A protein surface that mixes oily side chains with charges and exposed backbone poses an awkward problem: a binder must cover the greasy parts without stranding the polar groups it pulls away from water. The site here, formed by strands and helices of a HicB family antitoxin from Cytophagales, is such a surface, and the binder is a nanobody. Every structure and outcome below is a computed prediction, and none comes from a binding experiment.

Target: MRPTLKASGNIQSGGNQANFENIPIFVLQEGNAIIYYSPVFDLSGYGNTENEARESLKVAIEEFFRYTMNKKTLEAELSRLGWTKLKRKKKFVQLAMTDMIKNHAYLSEIINEYDFRKQTMPVAIPA

Starting nanobody: QVQLQESGGGLVQPGGSLRLSCAASGTTFRFAPRGWYRQAPGKERELVASIIGLYRTYYAESVEGRFTISRDNVKNTLYLQMNSLKPEDTAMYYCRDEFSDSWGQGTQVTVSS

The predicted pose of the binder on its target:
């Protein structure tokens, strides 16, 4: 068992509702922008402040869920993004952030070019 | 301060191909969304393609399957490969840095027999 927190979540109501927790976020700066990047969705938010960047990422994630729910492709896209479905628990899980960096050389190369902080975020998509 | 310079436009026959480039300074094209827009005479500027993560891309329906957006992080350059060009693709093409709302000066693409 890995000793670090993992991102996890559930899809409910016939695929129209989702609740995810511990979504990993890298907080970094790119030019004058503050960036909130989540590798488990491959999505970024940006802004002049951390609050703006966090809200920008939240919106991007919500749009990803709504689009893929409407297309009925959410589970396929989560699988492509590296999420594993635990059928016994009806749960999706992802690698811990440190393991993601270690197991994805390209991500490791890019992230090591930046001074970054780590955070997490919940996601709730009501039906 | 972000500065963007497009190049690679030109006159091409229907069915032809062009590759547009957008060189950036004052930022890097890694995490923040970047995109290509176009504006035909008498029409509003429209989004053509964007990169919204390290790998995630978006395409307007009218160009999906024919256009490919990409970037080179070493050269700090955004690309648009345009294949199977149609007269309807004739427009001034602009790259945009979504955060700074910065635009390049544009490069003209003309598709005509």
């Amino acid at each position: 068992m890995r000793p670090t927190l993992k991102a996890s979540g559930n899809i409910q109501s016939g695929g129209n509702q989702a609740n995810f927790e511990n979504i990993p976020i890298f907080v970094l700066q790119e030019g004058n922008a503050i960036i909130y990047y989540s590798p488990v969705f491959d999505l970024s938010g940006y802004g002049n402040t951390e609050n703006e960047a966090r809200e920008s990422l939240k919106v991007a994630i919500e749009e990803f869920f709504r689009y893929t729910m409407n297309k009925k492709t959410l589970e396929a896209e989560l699988s492509r993004l590296g999420w594993t479905k635990l059928k016994r628990k009806k749960k999706f899980v992802q690698l811990a952030m440190t393991d993601m960096i270690k197991n994805h050389a390209y991500l490791s190369e890019i992230i090591n070019e930046y001074d970054f902080r780590k955070q997490t975020m919940p996601v709730a998509i009501p039906a | 301060q972000v500065q963007l310079q497009e190049s690679g436009g030109g006159l091409v026959q229907p069915g032809g191909s062009l590759r547009l480039s957008c060189a950036a300074s004052g930022t890097t094209f890694r995490f923040a969304p970047r995109g290509w827009y176009r504006q035909a005479p008498g029409k509003e500027r429209e989004l053509v393609a964007s990169i919204i993560g390290l790998y995630r891309t978006y395409y307007a329906e009218s160009v999906e399957g024919r256009f490919t957006i990409s970037r080179d992080n070493v050269k700090n350059t955004l690309y648009l490969q345009m294949n199977s060009l149609k007269p309807e693709d004739t427009a001034m093409y602009y790259c945009r840095d979504e955060f700074s709302d910065s635009w390049g000066q544009g490069t003209q693409v003309t598709v005509s027999s």

Numbering runs sequentially along each chain, not by an antibody scheme. Substitutions are always in the nanobody, and each step is compared with the parent sequence, the best design up to that point. Initially, CDR1 lies against the target's Glu30 and nearby hydrophobic residues, CDR2 around its Asp42, and CDR3 by its Tyr46.

What happens on changing proline 33 to leucine in CDR1? The design ranks far worse. Proline packs on the target's Tyr46, whereas the variant has no reliable pose from which to read contacts. Leucine is also hydrophobic, so the missing ingredient may be proline's restraint on the loop.

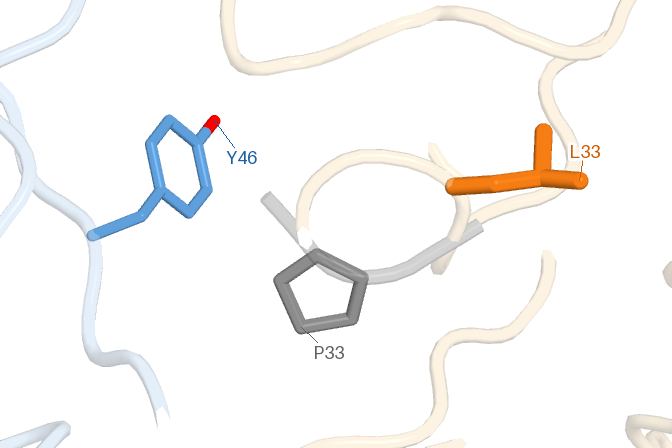
Proline 33 to leucine beside the target's Tyr46, with the old side chain gray, the new one orange and target residues blue. Only one of the repeated predictions is pictured each time, with dashes for its possible hydrogen bonds; the text follows the consensus of the predictions, so the two can differ.

How does arginine 56 to asparagine fare in CDR2? It ranks better and becomes the parent sequence. Arginine packs on the target's Asp42, Leu43 and Phe64, but brings its positive charge close to the target's Arg80. Asparagine keeps the backbone hydrogen bond to Asp42 and adds hydrogen bonds to Arg80 and the Phe41 backbone. A neutral amide probably helps by replacing repulsion with polar pairing.

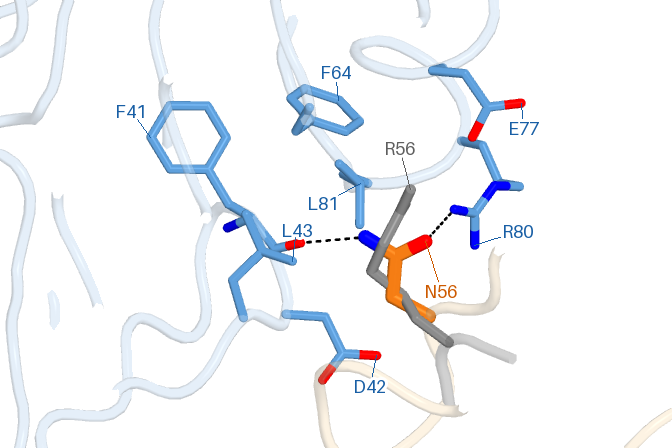
Arginine 56 to asparagine near the target's Phe41, Asp42, Phe64 and Arg80.

What about tyrosine 58 to glutamate, further along CDR2? The result ranks worse. Tyrosine rests on the target's Tyr67, while glutamate finds no lasting partner, and a salt bridge from nanobody Glu64 to target Lys71 also disappears. Lost aromatic packing is a plausible cost.

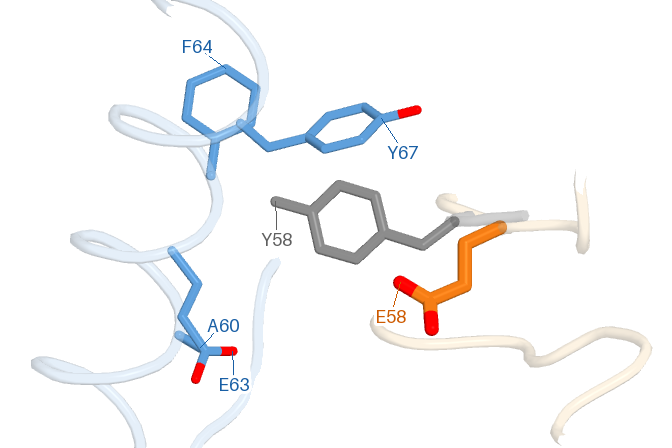
Tyrosine 58 to glutamate near the target's Phe64 and Tyr67.

Suppose leucine 54 to phenylalanine, tyrosine 55 to arginine and tyrosine 58 to glutamate in CDR2 join phenylalanine 99 to tryptophan in CDR3? Together they rank better, and all four carry forward. Phe54 keeps leucine's partners on the target, Tyr37, Tyr106 and Ile110. Arg55 adds hydrogen bonds to the target's Tyr106 and Leu81 backbone, and Glu58 now packs on its Tyr67. Trp99 trades some of phenylalanine's contacts for the target's Ile35, Ser44 and Gly45, keeping Tyr46 and gaining a backbone hydrogen bond to it. No single substitution can take the credit, and glutamate, unfavorable alone, may just be a passenger.

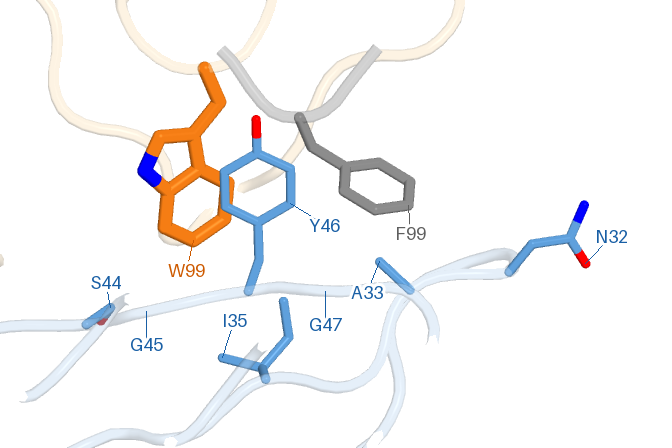
Phenylalanine 99 to tryptophan beside the target's Ile35, Ser44, Gly45 and Tyr46.

Where does phenylalanine 31 to methionine in CDR1, with tryptophan 99 to phenylalanine, leave the design? It ranks far worse, and the pose moves. Met31 lacks the ring's contacts with the target's Tyr37, Ser44 and Ile110, while Phe99 touches only Ala33 and Tyr46 and loses the backbone hydrogen bond. Both hydrophobic contacts are thinned at once, so their costs cannot be separated here.

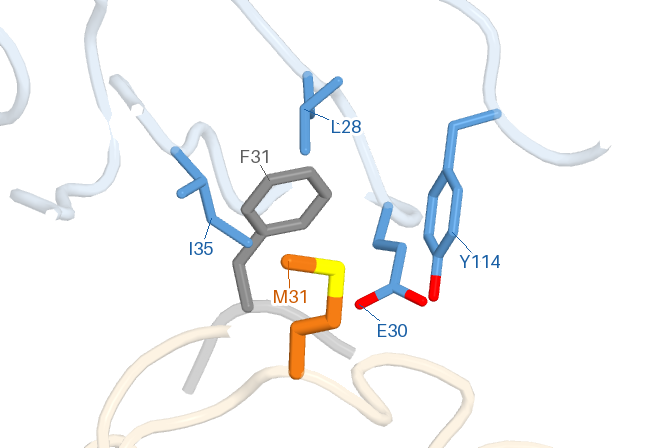
Phenylalanine 31 to methionine near the target's Leu28, Glu30, Ile35 and Tyr114, with the old binder laid onto the new pose.

What follows from glycine 53 to leucine in CDR2? This step ranks far worse. Glycine only grazes the target's Asp42. Leucine reaches its Tyr37 and Tyr106, but the nanobody shifts, with Ile52 leaving target Leu43 and Phe54 leaving target Tyr37. The new side chain seems to displace useful neighbors, and the loop may also need glycine's backbone freedom.

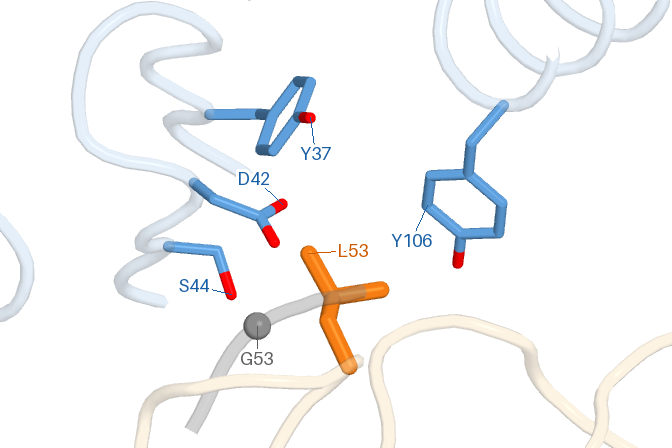
Glycine 53 to leucine among the target's Tyr37, Asp42, Ser44 and Tyr106.

And tryptophan 99 to valine? The variant ranks worse. Valine touches the target's Ala33 and Tyr46, giving up Ile35, Ser44, Gly45 and the backbone hydrogen bond as the pose shifts. A short, branched side chain apparently cannot cover the strand surface that the broad indole ring spans.

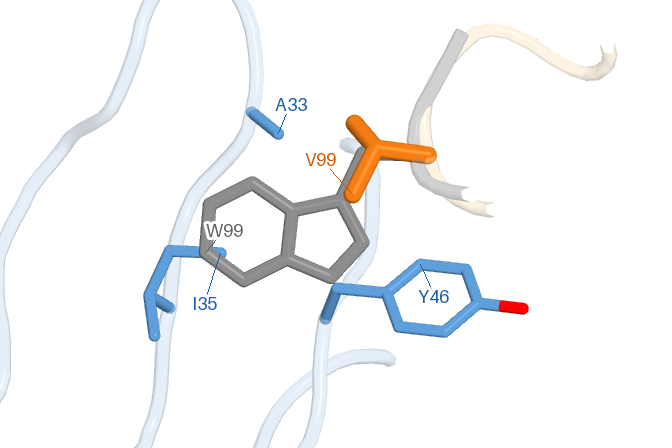
Tryptophan 99 to valine near the target's Ala33, Ile35 and Tyr46, with the old binder laid onto the new pose.

How does the design respond to phenylalanine 29 to tyrosine in CDR1 plus glycine 53 to alanine? It ranks worse and adopts a different pose. Tyr29 keeps the target's Glu30 but exchanges Ala33 for Gly31, and Ala53 merely brushes Ser44 and Ala60 in place of Asp42. Crowding at position 53 would fit the leucine result, though the tyrosine could also be responsible.

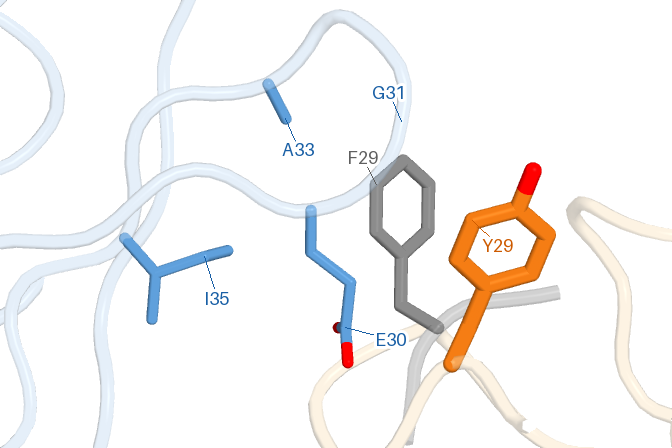
Phenylalanine 29 to tyrosine near the target's Glu30, Gly31, Ala33 and Ile35.

What does aspartate 101 to asparagine do in CDR3? The ranking is essentially unchanged, and the parent sequence stays. Neither residue makes steady contact with the target, which probably explains why removing the charge matters so little.

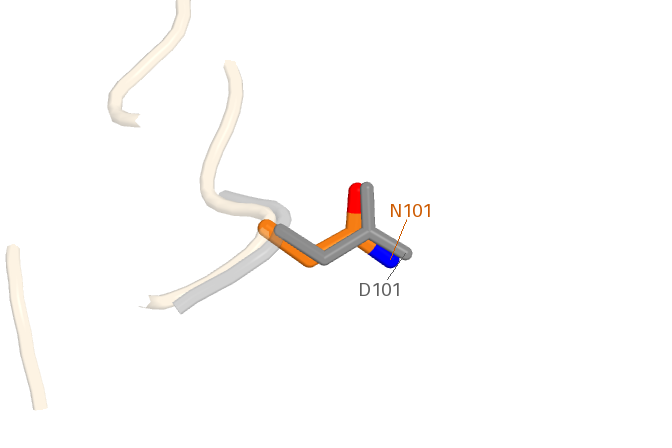
Aspartate 101 to asparagine, with no target residue close enough to draw.

What if phenylalanine 31 to leucine, isoleucine 52 to methionine, asparagine 56 to arginine and tryptophan 99 to histidine come together? The combination ranks far worse. Of its former partners on the target, position 31 retains only Tyr114, and position 99 only Tyr46. Met52 is off the target's Leu43, and Arg56 again crowds the like charge of Arg80. With so much disturbed, the blame cannot be assigned to one substitution.

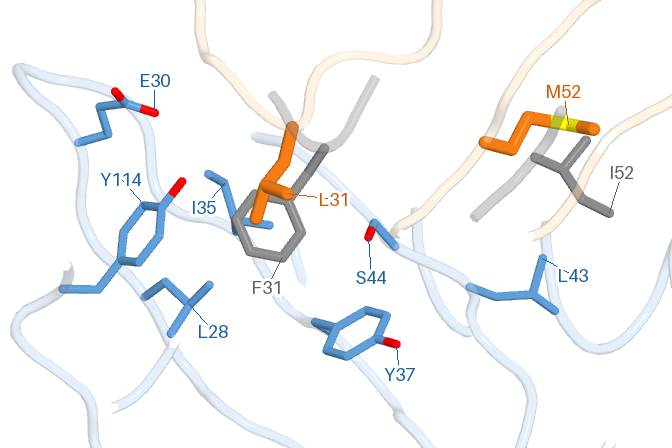
Phenylalanine 31 to leucine and isoleucine 52 to methionine near the target's Leu28, Ile35, Tyr37, Leu43 and Tyr114.

How does phenylalanine 31 to methionine do on its own? It ranks worse. Methionine keeps the target's Leu28, Ile35, Tyr37, Ile110 and Tyr114, losing Ser44, while nanobody Arg55 stops packing on target Leu81. A flexible chain may fill this pocket less snugly than a flat ring. The drop is smaller than when Phe99 accompanies it, which suggests that tryptophan has an advantage there.

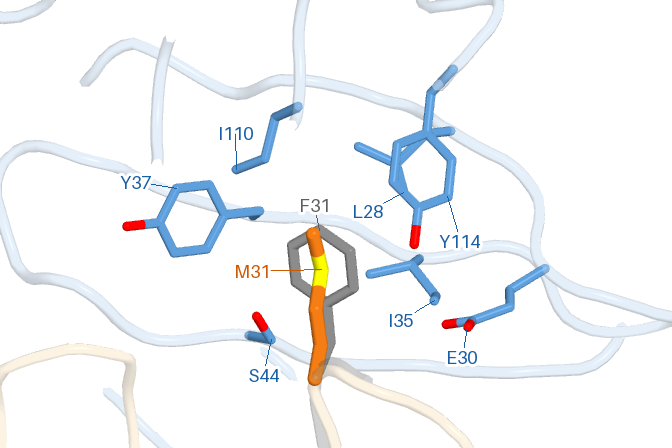
Phenylalanine 31 to methionine among the target's Leu28, Ile35, Tyr37, Ser44, Ile110 and Tyr114.

What comes of pairing phenylalanine 31 to leucine with tyrosine 59 to asparagine in CDR2? The pair ranks far worse. Leu31 touches only the target's Tyr37, and neighboring Arg30 loses its backbone hydrogen bond to target Glu30. Position 59 keeps its backbone hydrogen bond to the target's Tyr67. The contacts point to an underfilled pocket, although losing the tyrosine could affect the nanobody itself.

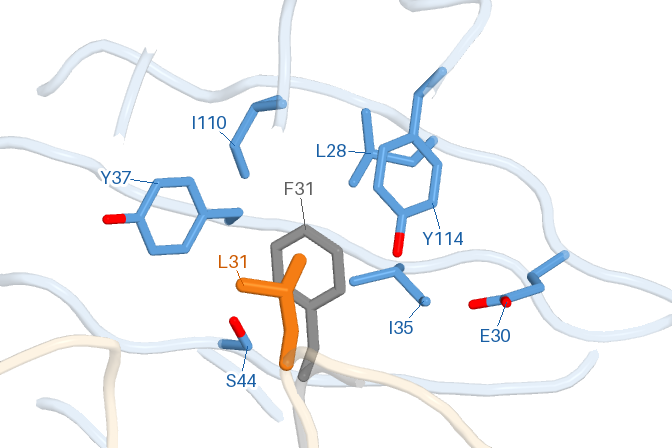
Phenylalanine 31 to leucine among the target's Leu28, Ile35, Tyr37, Ile110 and Tyr114.

Where do arginine 30 to lysine, isoleucine 52 to phenylalanine, glycine 53 to lysine and asparagine 56 to phenylalanine lead? The design ranks far worse. Lys30 preserves the salt bridge to the target's Glu113, and Phe52 still meets its Leu43. Lys53 lies against target Tyr37, Phe56 loses the hydrogen bond to the target's Phe41 backbone, and Phe54 comes off target Ile110. Too much bulk in CDR2 is a reasonable, unproven explanation.

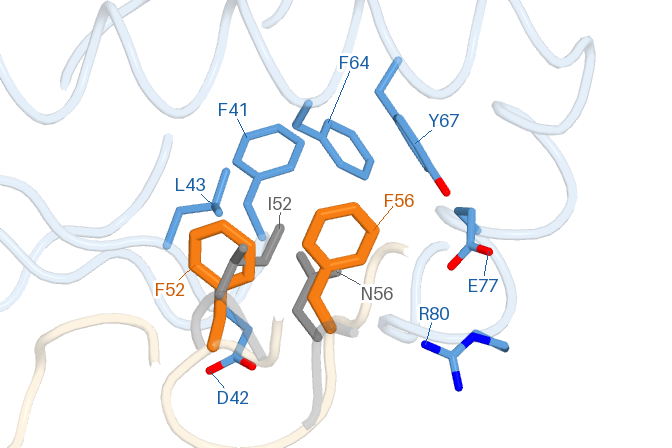
Asparagine 56 to phenylalanine and isoleucine 52 to phenylalanine near the target's Phe41, Asp42, Leu43 and Phe64.

What is the effect of arginine 34 to methionine in CDR1 with isoleucine 52 to methionine? This ranks better and becomes the parent sequence. Position 34 has no steady target contact before or after, and Met52 packs on the target's Leu43 as isoleucine does, so the direct contacts do not explain the gain. Nearby, Phe54 gains packing on target Asp42, Asn56 on Leu81, and Thr57 a backbone hydrogen bond to Arg80, while a few other contacts fade. CDR2 may be seating more favorably.

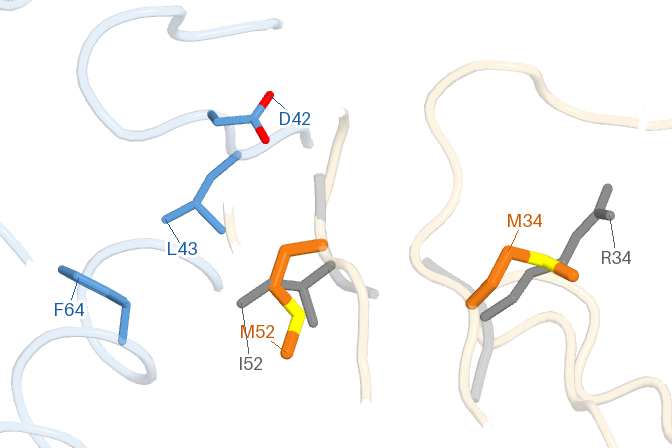
Isoleucine 52 to methionine and arginine 34 to methionine, with the target's Asp42, Leu43 and Phe64.

How about phenylalanine 31 to leucine together with phenylalanine 54 to leucine? The new design ranks worse. Leu31 gains the target's Tyr106 but loses Leu28, Ile35 and Tyr114, and Leu54 moves from Tyr37 and Ile110 toward His104 and Leu107. The salt bridge from nanobody Arg30 to target Glu113 also breaks. The smaller side chains seem to rearrange the hydrophobic cluster without filling it as well.

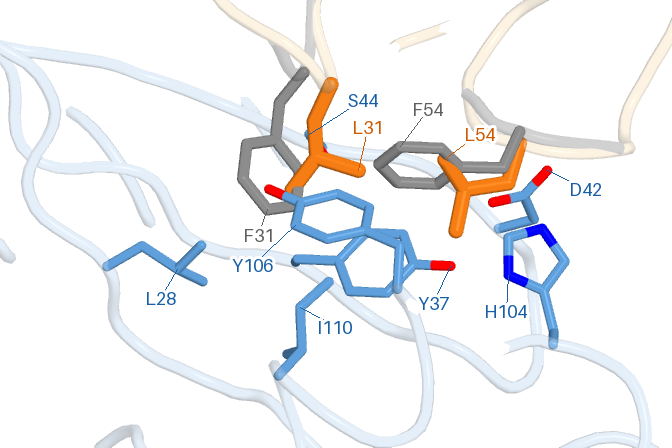
Phenylalanines 31 and 54 to leucine near the target's Leu28, Tyr37, His104, Tyr106 and Ile110.

What results from phenylalanine 29 to histidine, arginine 30 to leucine, arginine 55 to methionine and threonine 57 to asparagine? The set ranks far worse and yields no trustworthy pose. In the parent sequence, these positions contact the target's Ala33, Glu30, Glu113, Asp42 and Arg80, among others. Hydrophobic replacements cannot supply the arginines' side-chain hydrogen bonds or salt bridge, but without a pose that explanation remains a guess.

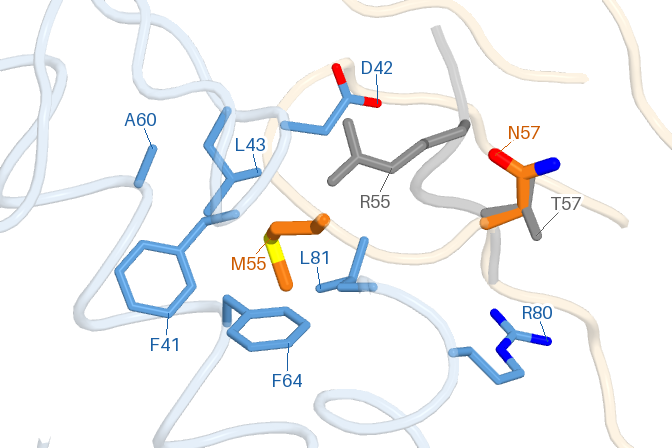
Arginine 55 to methionine and threonine 57 to asparagine near the target's Asp42, Arg80 and Leu81, with the variant laid onto the earlier design's pose.

And asparagine 56 to arginine alongside tryptophan 99 to phenylalanine? These rank far worse. Arg56 gains the target's Phe64 but loses the hydrogen bond to its Phe41 backbone. Phe99 holds on to the target's Ser44 and Tyr46 while releasing Ile35 and Gly45, and Met52 leaves target Leu43. Both reversions probably contribute, given the earlier results at these positions.

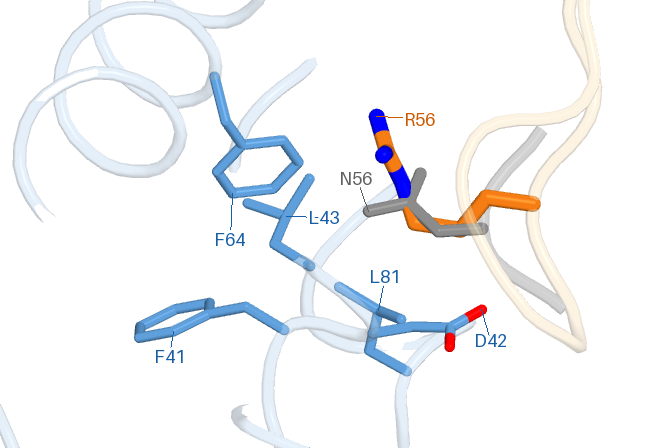
Asparagine 56 to arginine near the target's Phe41, Asp42, Phe64 and Leu81.

The best design overall carries Met34, Met52, Phe54, Arg55, Asn56, Glu58 and Trp99. It ranks far better than the starting nanobody, and its interface is predicted with confidence.

Final nanobody: QVQLQESGGGLVQPGGSLRLSCAASGTTFRFAPMGWYRQAPGKERELVASIMGFRNTEYAESVEGRFTISRDNVKNTLYLQMNSLKPEDTAMYYCRDEWSDSWGQGTQVTVSS

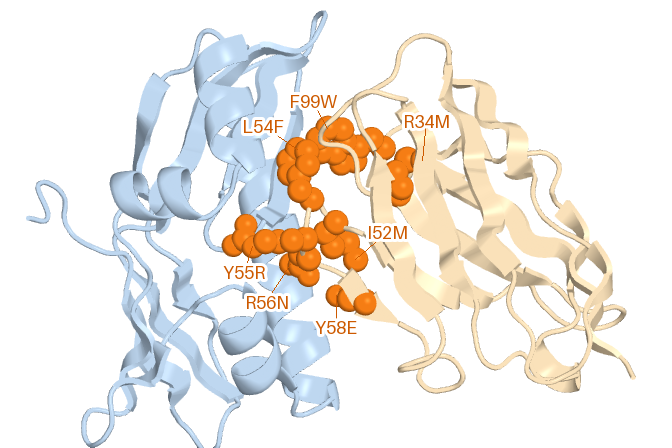
The final complex, with the target pale blue, the binder pale orange and side chains that differ from the start as orange spheres.

For this target, the predictions favor large aromatic side chains on the hydrophobic patches. Phe31 sits among the target's Leu28, Ile35, Tyr37, Ile110 and Tyr114, and Trp99 spans Ile35 and Ser44 to Tyr46. Phe54 covers the target's Tyr37, Tyr106 and Ile110, though it is never tested alone.

Around these, the predictions favor well-matched polar groups: a CDR2 backbone that hydrogen bonds to the target's Asp42, and a small neutral amide at position 56 that reaches the Phe41 backbone. The best model also uses Arg30 against the target's Glu113, Arg55 against its Tyr106 and nearby backbone, and Met52 on its Leu43, although their individual worth is unresolved. They favor keeping Pro33 and Gly53, and avoiding smaller side chains at 31 and 99, bulk at 53, and a positive charge at 56 beside the target's Arg80.